User: What are the target and the starting binder?

Expert: The target, a helix-turn-helix DNA-binding domain protein: MKVLITRGVHRVLTAIHDAPAPPTGLEICRTTGKGSGTVYPILDRLGRAGWIGTRPHPTRDGAWVYHLTYLGQLRAGLEPAARRE

The starting minibinder, 94 residues long: MKEIDEKLKELEKLTKQMIEAKKAGDEEKYESLKSQAFAVVDDLLPLSEEELGVDIGPFMDYLPHLMIKNGLTYQDFFSKFVKKVKEEVEKFKQ

User: Where does the binder sit?

Expert: Mainly on target helices bearing L26, S36, Y40 and D44, and on strands bearing T54 and W64. The binder's second helix supplies F38 and D42, its third residues 58 to 68, and its fourth Y74. All structures and binding effects here are predictions, with no binder made or tested.

User: Each trial alters the incumbent, the best binder so far. Briefly: F38I, L63Q, M67E, I68V and binding?

Expert: Predicted to impair it. No reliable pose emerges, so the starting binder stays. Its F38 lay against target S36, G37, Y40 and P41, and its I68 against G47; smaller side chains may cover these poorly. M67E also puts an acid where methionine met target D44.

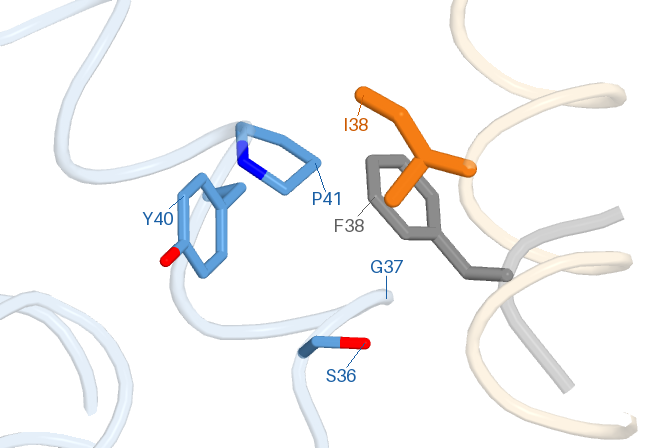
F38I beside target S36, G37, Y40 and P41, with the old side chain gray, the new orange and target residues blue. The close-ups each come from a single predicted structure, whose polar contacts are dashed; the text follows the consensus of the predictions, so the two can differ.

User: Do K34M, D61N and P64I make this a better binder?

Expert: No, a worse one in the prediction, with its placement uncertain. Binder K34 grazed target P41, while D61 and P64, in the third helix, touched target T24 and Y40. The contacts single out no culprit.

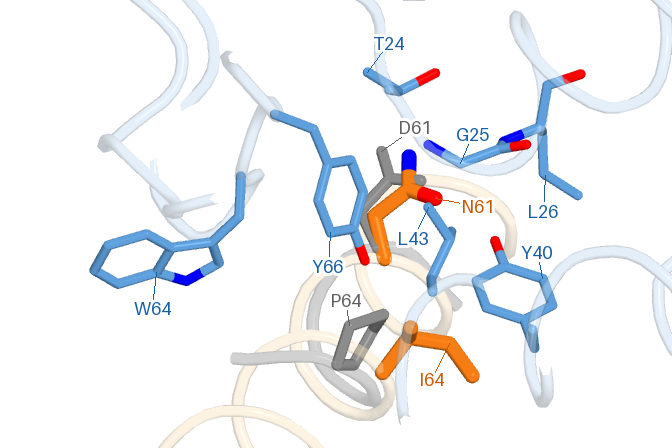
D61N and P64I, overlaid on the earlier pose, near target T24 and Y40.

User: Does binding get worse or better with F38I, M60W and Y74I?

Expert: Worse, as modelled, with no dependable pose. Isoleucine cannot keep binder Y74's hydrogen bond to target D44, and tryptophan may crowd the spot where M60 met target L26 and Y40. F38's ring goes too.

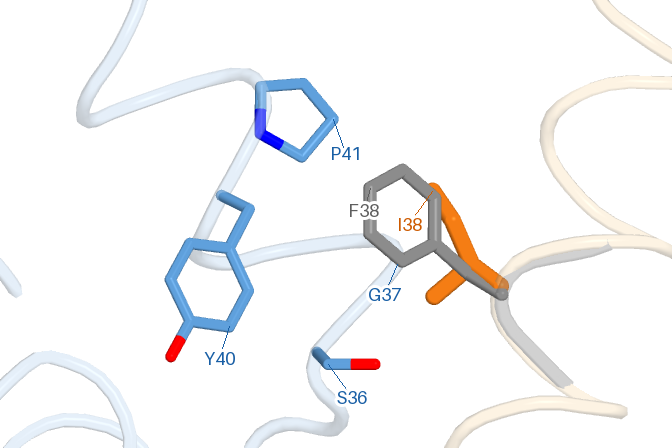
F38I, overlaid on the earlier pose, near target G37 and Y40.

User: Briefly: F38W, D42S, D55E, P58L and binding?

Expert: Predicted to impair it, leaving the pose unresolved. Besides enlarging F38, these alter binder D42, which hydrogen-bonded to target S36, and the D55 salt bridge and P58 packing at target R60. Any could matter.

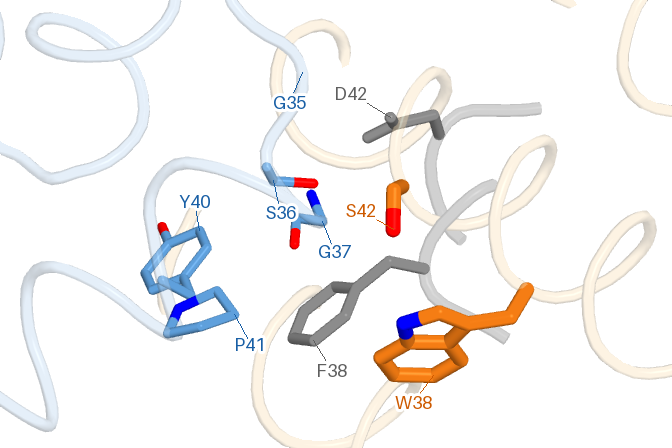
F38W and D42S beside target S36, G37 and Y40.

User: Do S48T, P64G and M67L make a better binder?

Expert: Yes, a far better one by prediction, and the new incumbent. Binder G64 only brushes target Y40, where proline rested. L67 trades packing on target D44 for a backbone hydrogen bond to R48, and T48 makes no lasting contact. Binder D61 gains target W64 and Y66, and I68 gains L43. Removing proline may let the third helix settle, though no substitution is isolated.

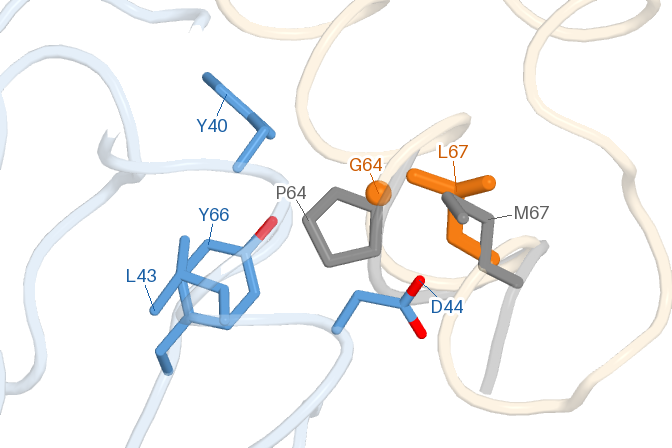
M67L and P64G near target Y40, L43 and D44.

User: Is binding worse or better with G64K, H65R, L67M and Y74Q?

Expert: Much worse, as computed. Binder K64 adds contacts with target Y40, D44 and Y66, but R65 lacks histidine's hydrogen bond to target T54, Q74 leaves D44, and M67 loses the bond to R48. The new contacts apparently cannot compensate.

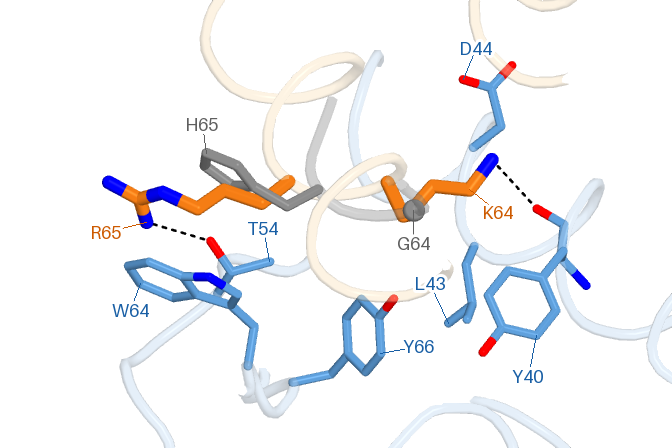
H65R and G64K among target Y40, D44, T54 and W64.

User: Briefly: G64K, L67W, I68Q, Y74M and binding?

Expert: Predicted to impair it severely, with no trustworthy pose. Binder positions 64 and 67 grow bulkier, polar glutamine replaces the isoleucine against target L43, G47 and Y66, and Y74's hydroxyl is lost from target D44. Crowding and poorer packing are plausible causes.

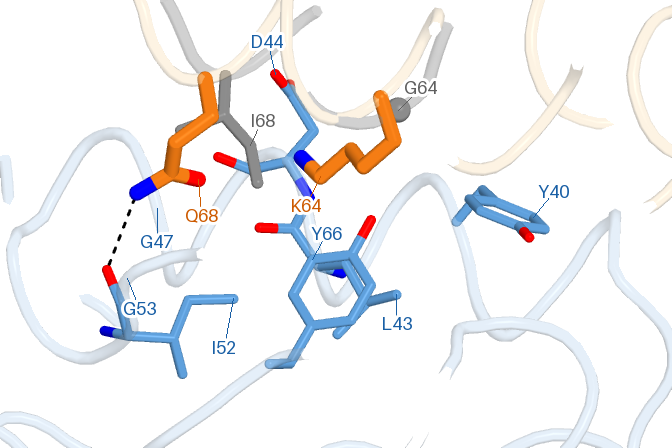
I68Q and G64K near target Y40, L43 and Y66.

User: Does Q75H make a better binder?

Expert: Yes, the prediction says so, and it joins the incumbent. Neither residue at this fourth-helix position holds a contact with the target. Binder I68 newly touches target D44, but the contacts do not really explain the gain.

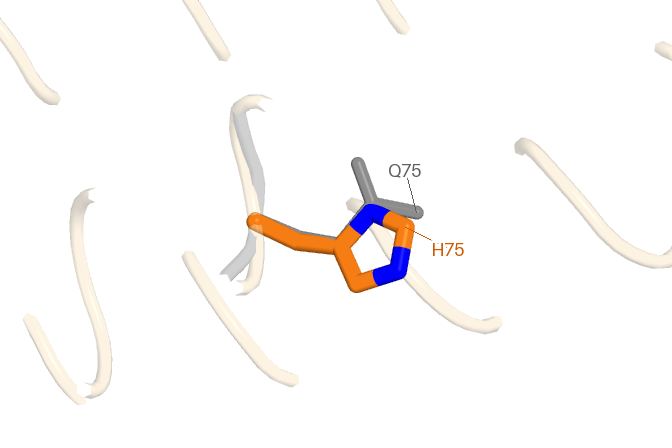
Q75H, with no target residue near enough to draw.

User: Does binding get worse or better with F38L, P58A and D61Q?

Expert: Far worse in the model, which cannot place the binder reliably. Binder D61 was by now hydrogen-bonding to target Y40, Y66 and the G25 backbone, and neutral glutamine may not reproduce that. F38's ring and P58's packing on target A63 are also at stake.

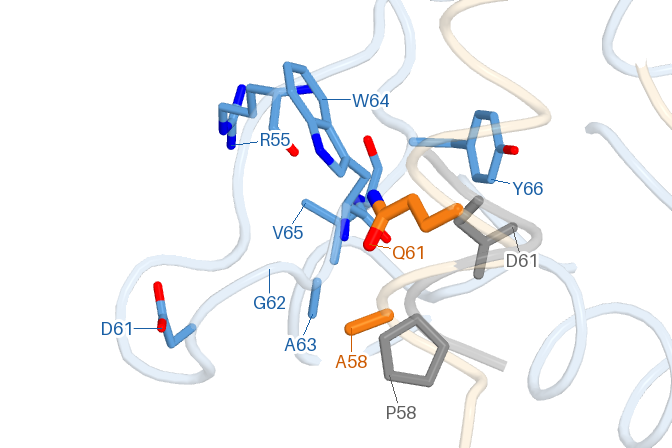
D61Q and P58A, overlaid on the earlier pose, near target A63, W64 and Y66.

User: Briefly: D42Y, L67W, I68K and binding?

Expert: Expected to impair it greatly, and the pose is uncertain. A bulky ring replaces binder D42, which bonded to target S36 and its backbone. Tryptophan may crowd target D44, and lysine brings charge toward target L43 and Y66.

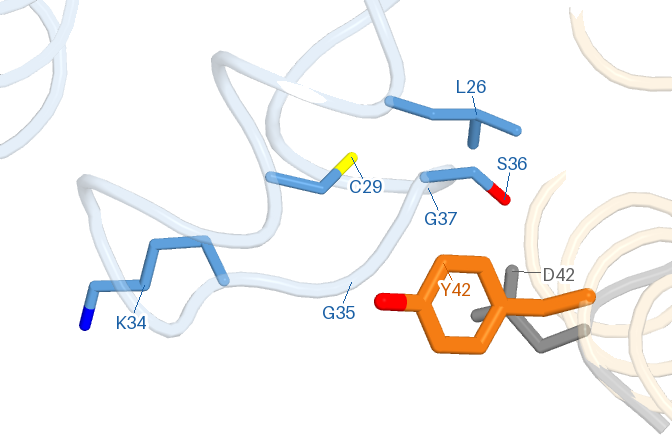
D42Y, overlaid on the earlier pose, near target G35, S36 and G37.

User: Do K34R, M60F, D61E and K69M make a better binder?

Expert: Yes, as predicted, and all four enter the incumbent. Binder R34 now rests on target P41, F60 spans target L26 and Y40, and M69 lies on target G53 and T54. Binder E61 gives up target W64 and Y66 but hydrogen-bonds to T24, Y40 and the backbone of G25 and L26. A helix's opening turn offers free amides that suit a carboxylate, which may help here. The credit cannot be divided, and a few contacts elsewhere lapse.

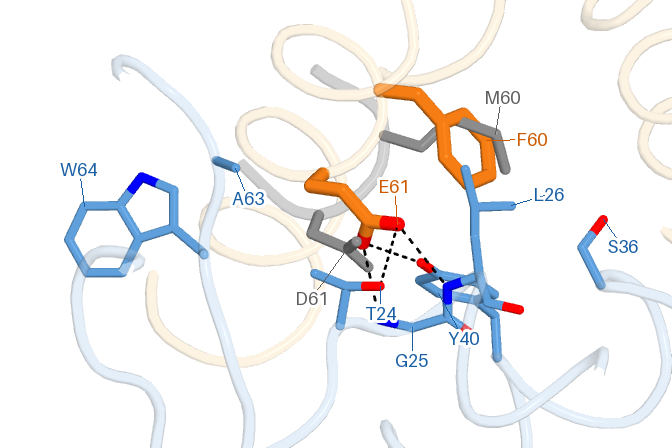
D61E and M60F beside target T24, G25, L26 and Y40.

User: Is binding worse or better with E61V?

Expert: Much worse, by prediction. Valine still touches target T24, L26 and A63 but makes none of glutamate's hydrogen bonds, and binder P58 loses target R60 and A63. A nonpolar side chain probably leaves the polar groups here unsatisfied.

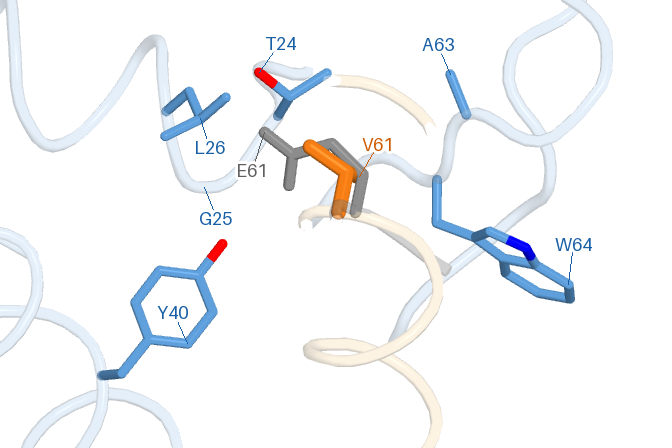
E61V among target T24, G25, L26 and Y40.

User: Briefly: E61S and binding?

Expert: Essentially no predicted effect, so the incumbent keeps E61. Serine loses glutamate's bonds too, but touches target T24 and W64 and hydrogen-bonds to the W64 backbone. Charge seems dispensable here, perhaps provided some hydrogen bond remains.

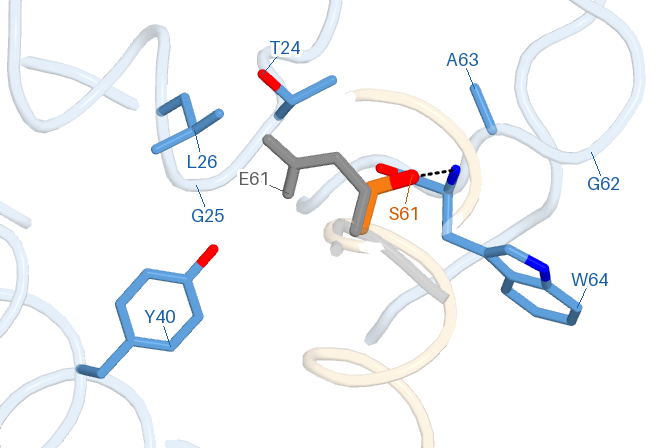
E61S near target T24, Y40 and W64.

User: Do R34S, F60L and E61A make a better binder?

Expert: No, a far worse one, as modelled. Binder S34 lets go of target P41, L60 keeps target L26 but misses Y40, and A61 merely touches target W64. Shrinking all three probably sacrifices both packing and hydrogen bonding.

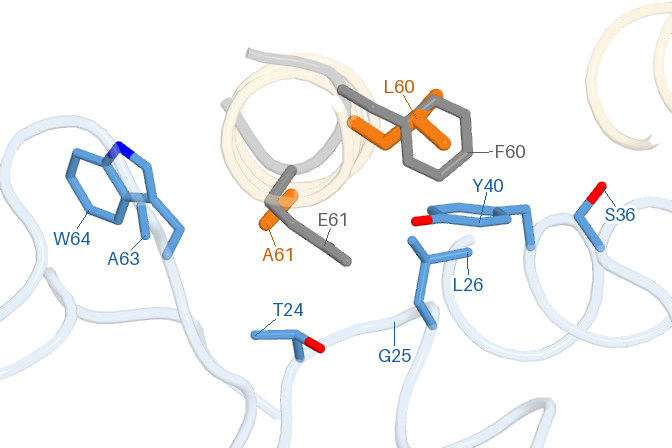
E61A and F60L near target L26, Y40 and W64.

User: Does binding get worse or better with F38I, L45S, E61D and Y74M?

Expert: Far worse in the prediction, with no settled pose. Aspartate served at 61 in earlier incumbents, so suspicion falls more on losing binder F38's ring, L45's packing on target L26, or Y74's bond to target D44.

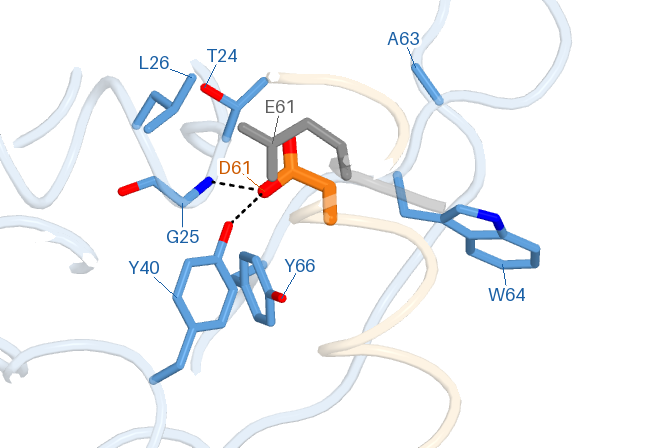
E61D near target T24, G25, L26 and Y40.

User: Briefly: H65D and binding?

Expert: Predicted to impair it sharply. Aspartate still touches target W64 but loses histidine's hydrogen bond to T54. Binder D55's salt bridge to target R60 and E61's bond to target G25 also go, suggesting that histidine helps position the surrounding interface.

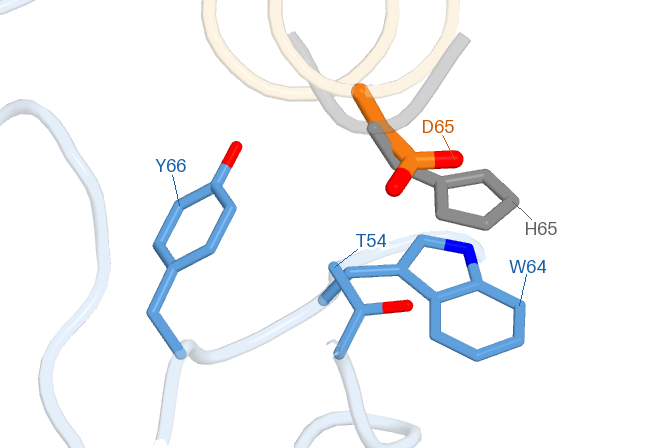
H65D beside target T54, W64 and Y66.

User: Which design is best overall?

Expert: The one carrying K34R, S48T, M60F, D61E, P64G, M67L, K69M and Q75H, predicted to bind far better than the start, with a confidently modelled interface.

Its sequence: MKEIDEKLKELEKLTKQMIEAKKAGDEEKYESLRSQAFAVVDDLLPLTEEELGVDIGPFFEYLGHLLIMNGLTYHDFFSKFVKKVKEEVEKFKQ

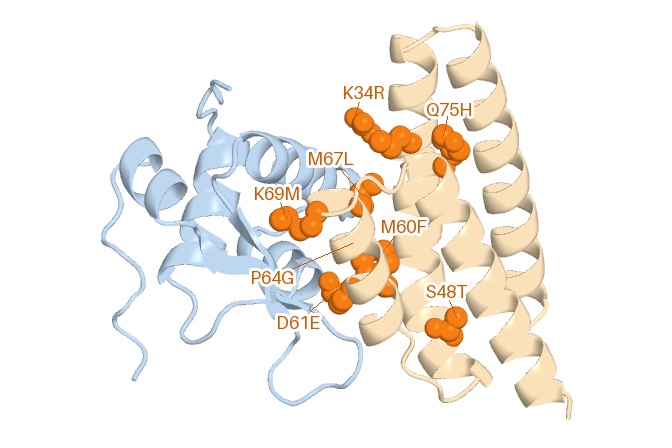
The final complex, target pale blue and binder pale orange, with changed side chains as orange spheres.

User: What does this target want from a binder?

Expert: The predictions most directly favor histidine at binder 65, against target T54 and W64, and a hydrogen-bonding residue at 61, either glutamate or serine. They disfavor aspartate at 65 and valine at 61. Histidine at 75 also helps, for unclear reasons.

From grouped substitutions, and so less certainly, they favor phenylalanines at binder 38 and 60 around target Y40, glycine at 64, and nonpolar side chains at 45, 68 and 69 against target L26, L43 and T54 respectively. They also favor keeping binder D42, D55 and Y74 as partners for target S36, R60 and D44. Variants with bulk at 64, tryptophan at 67, a polar residue at 68, or a replacement for F38 or Y74 all fare worse in the predictions.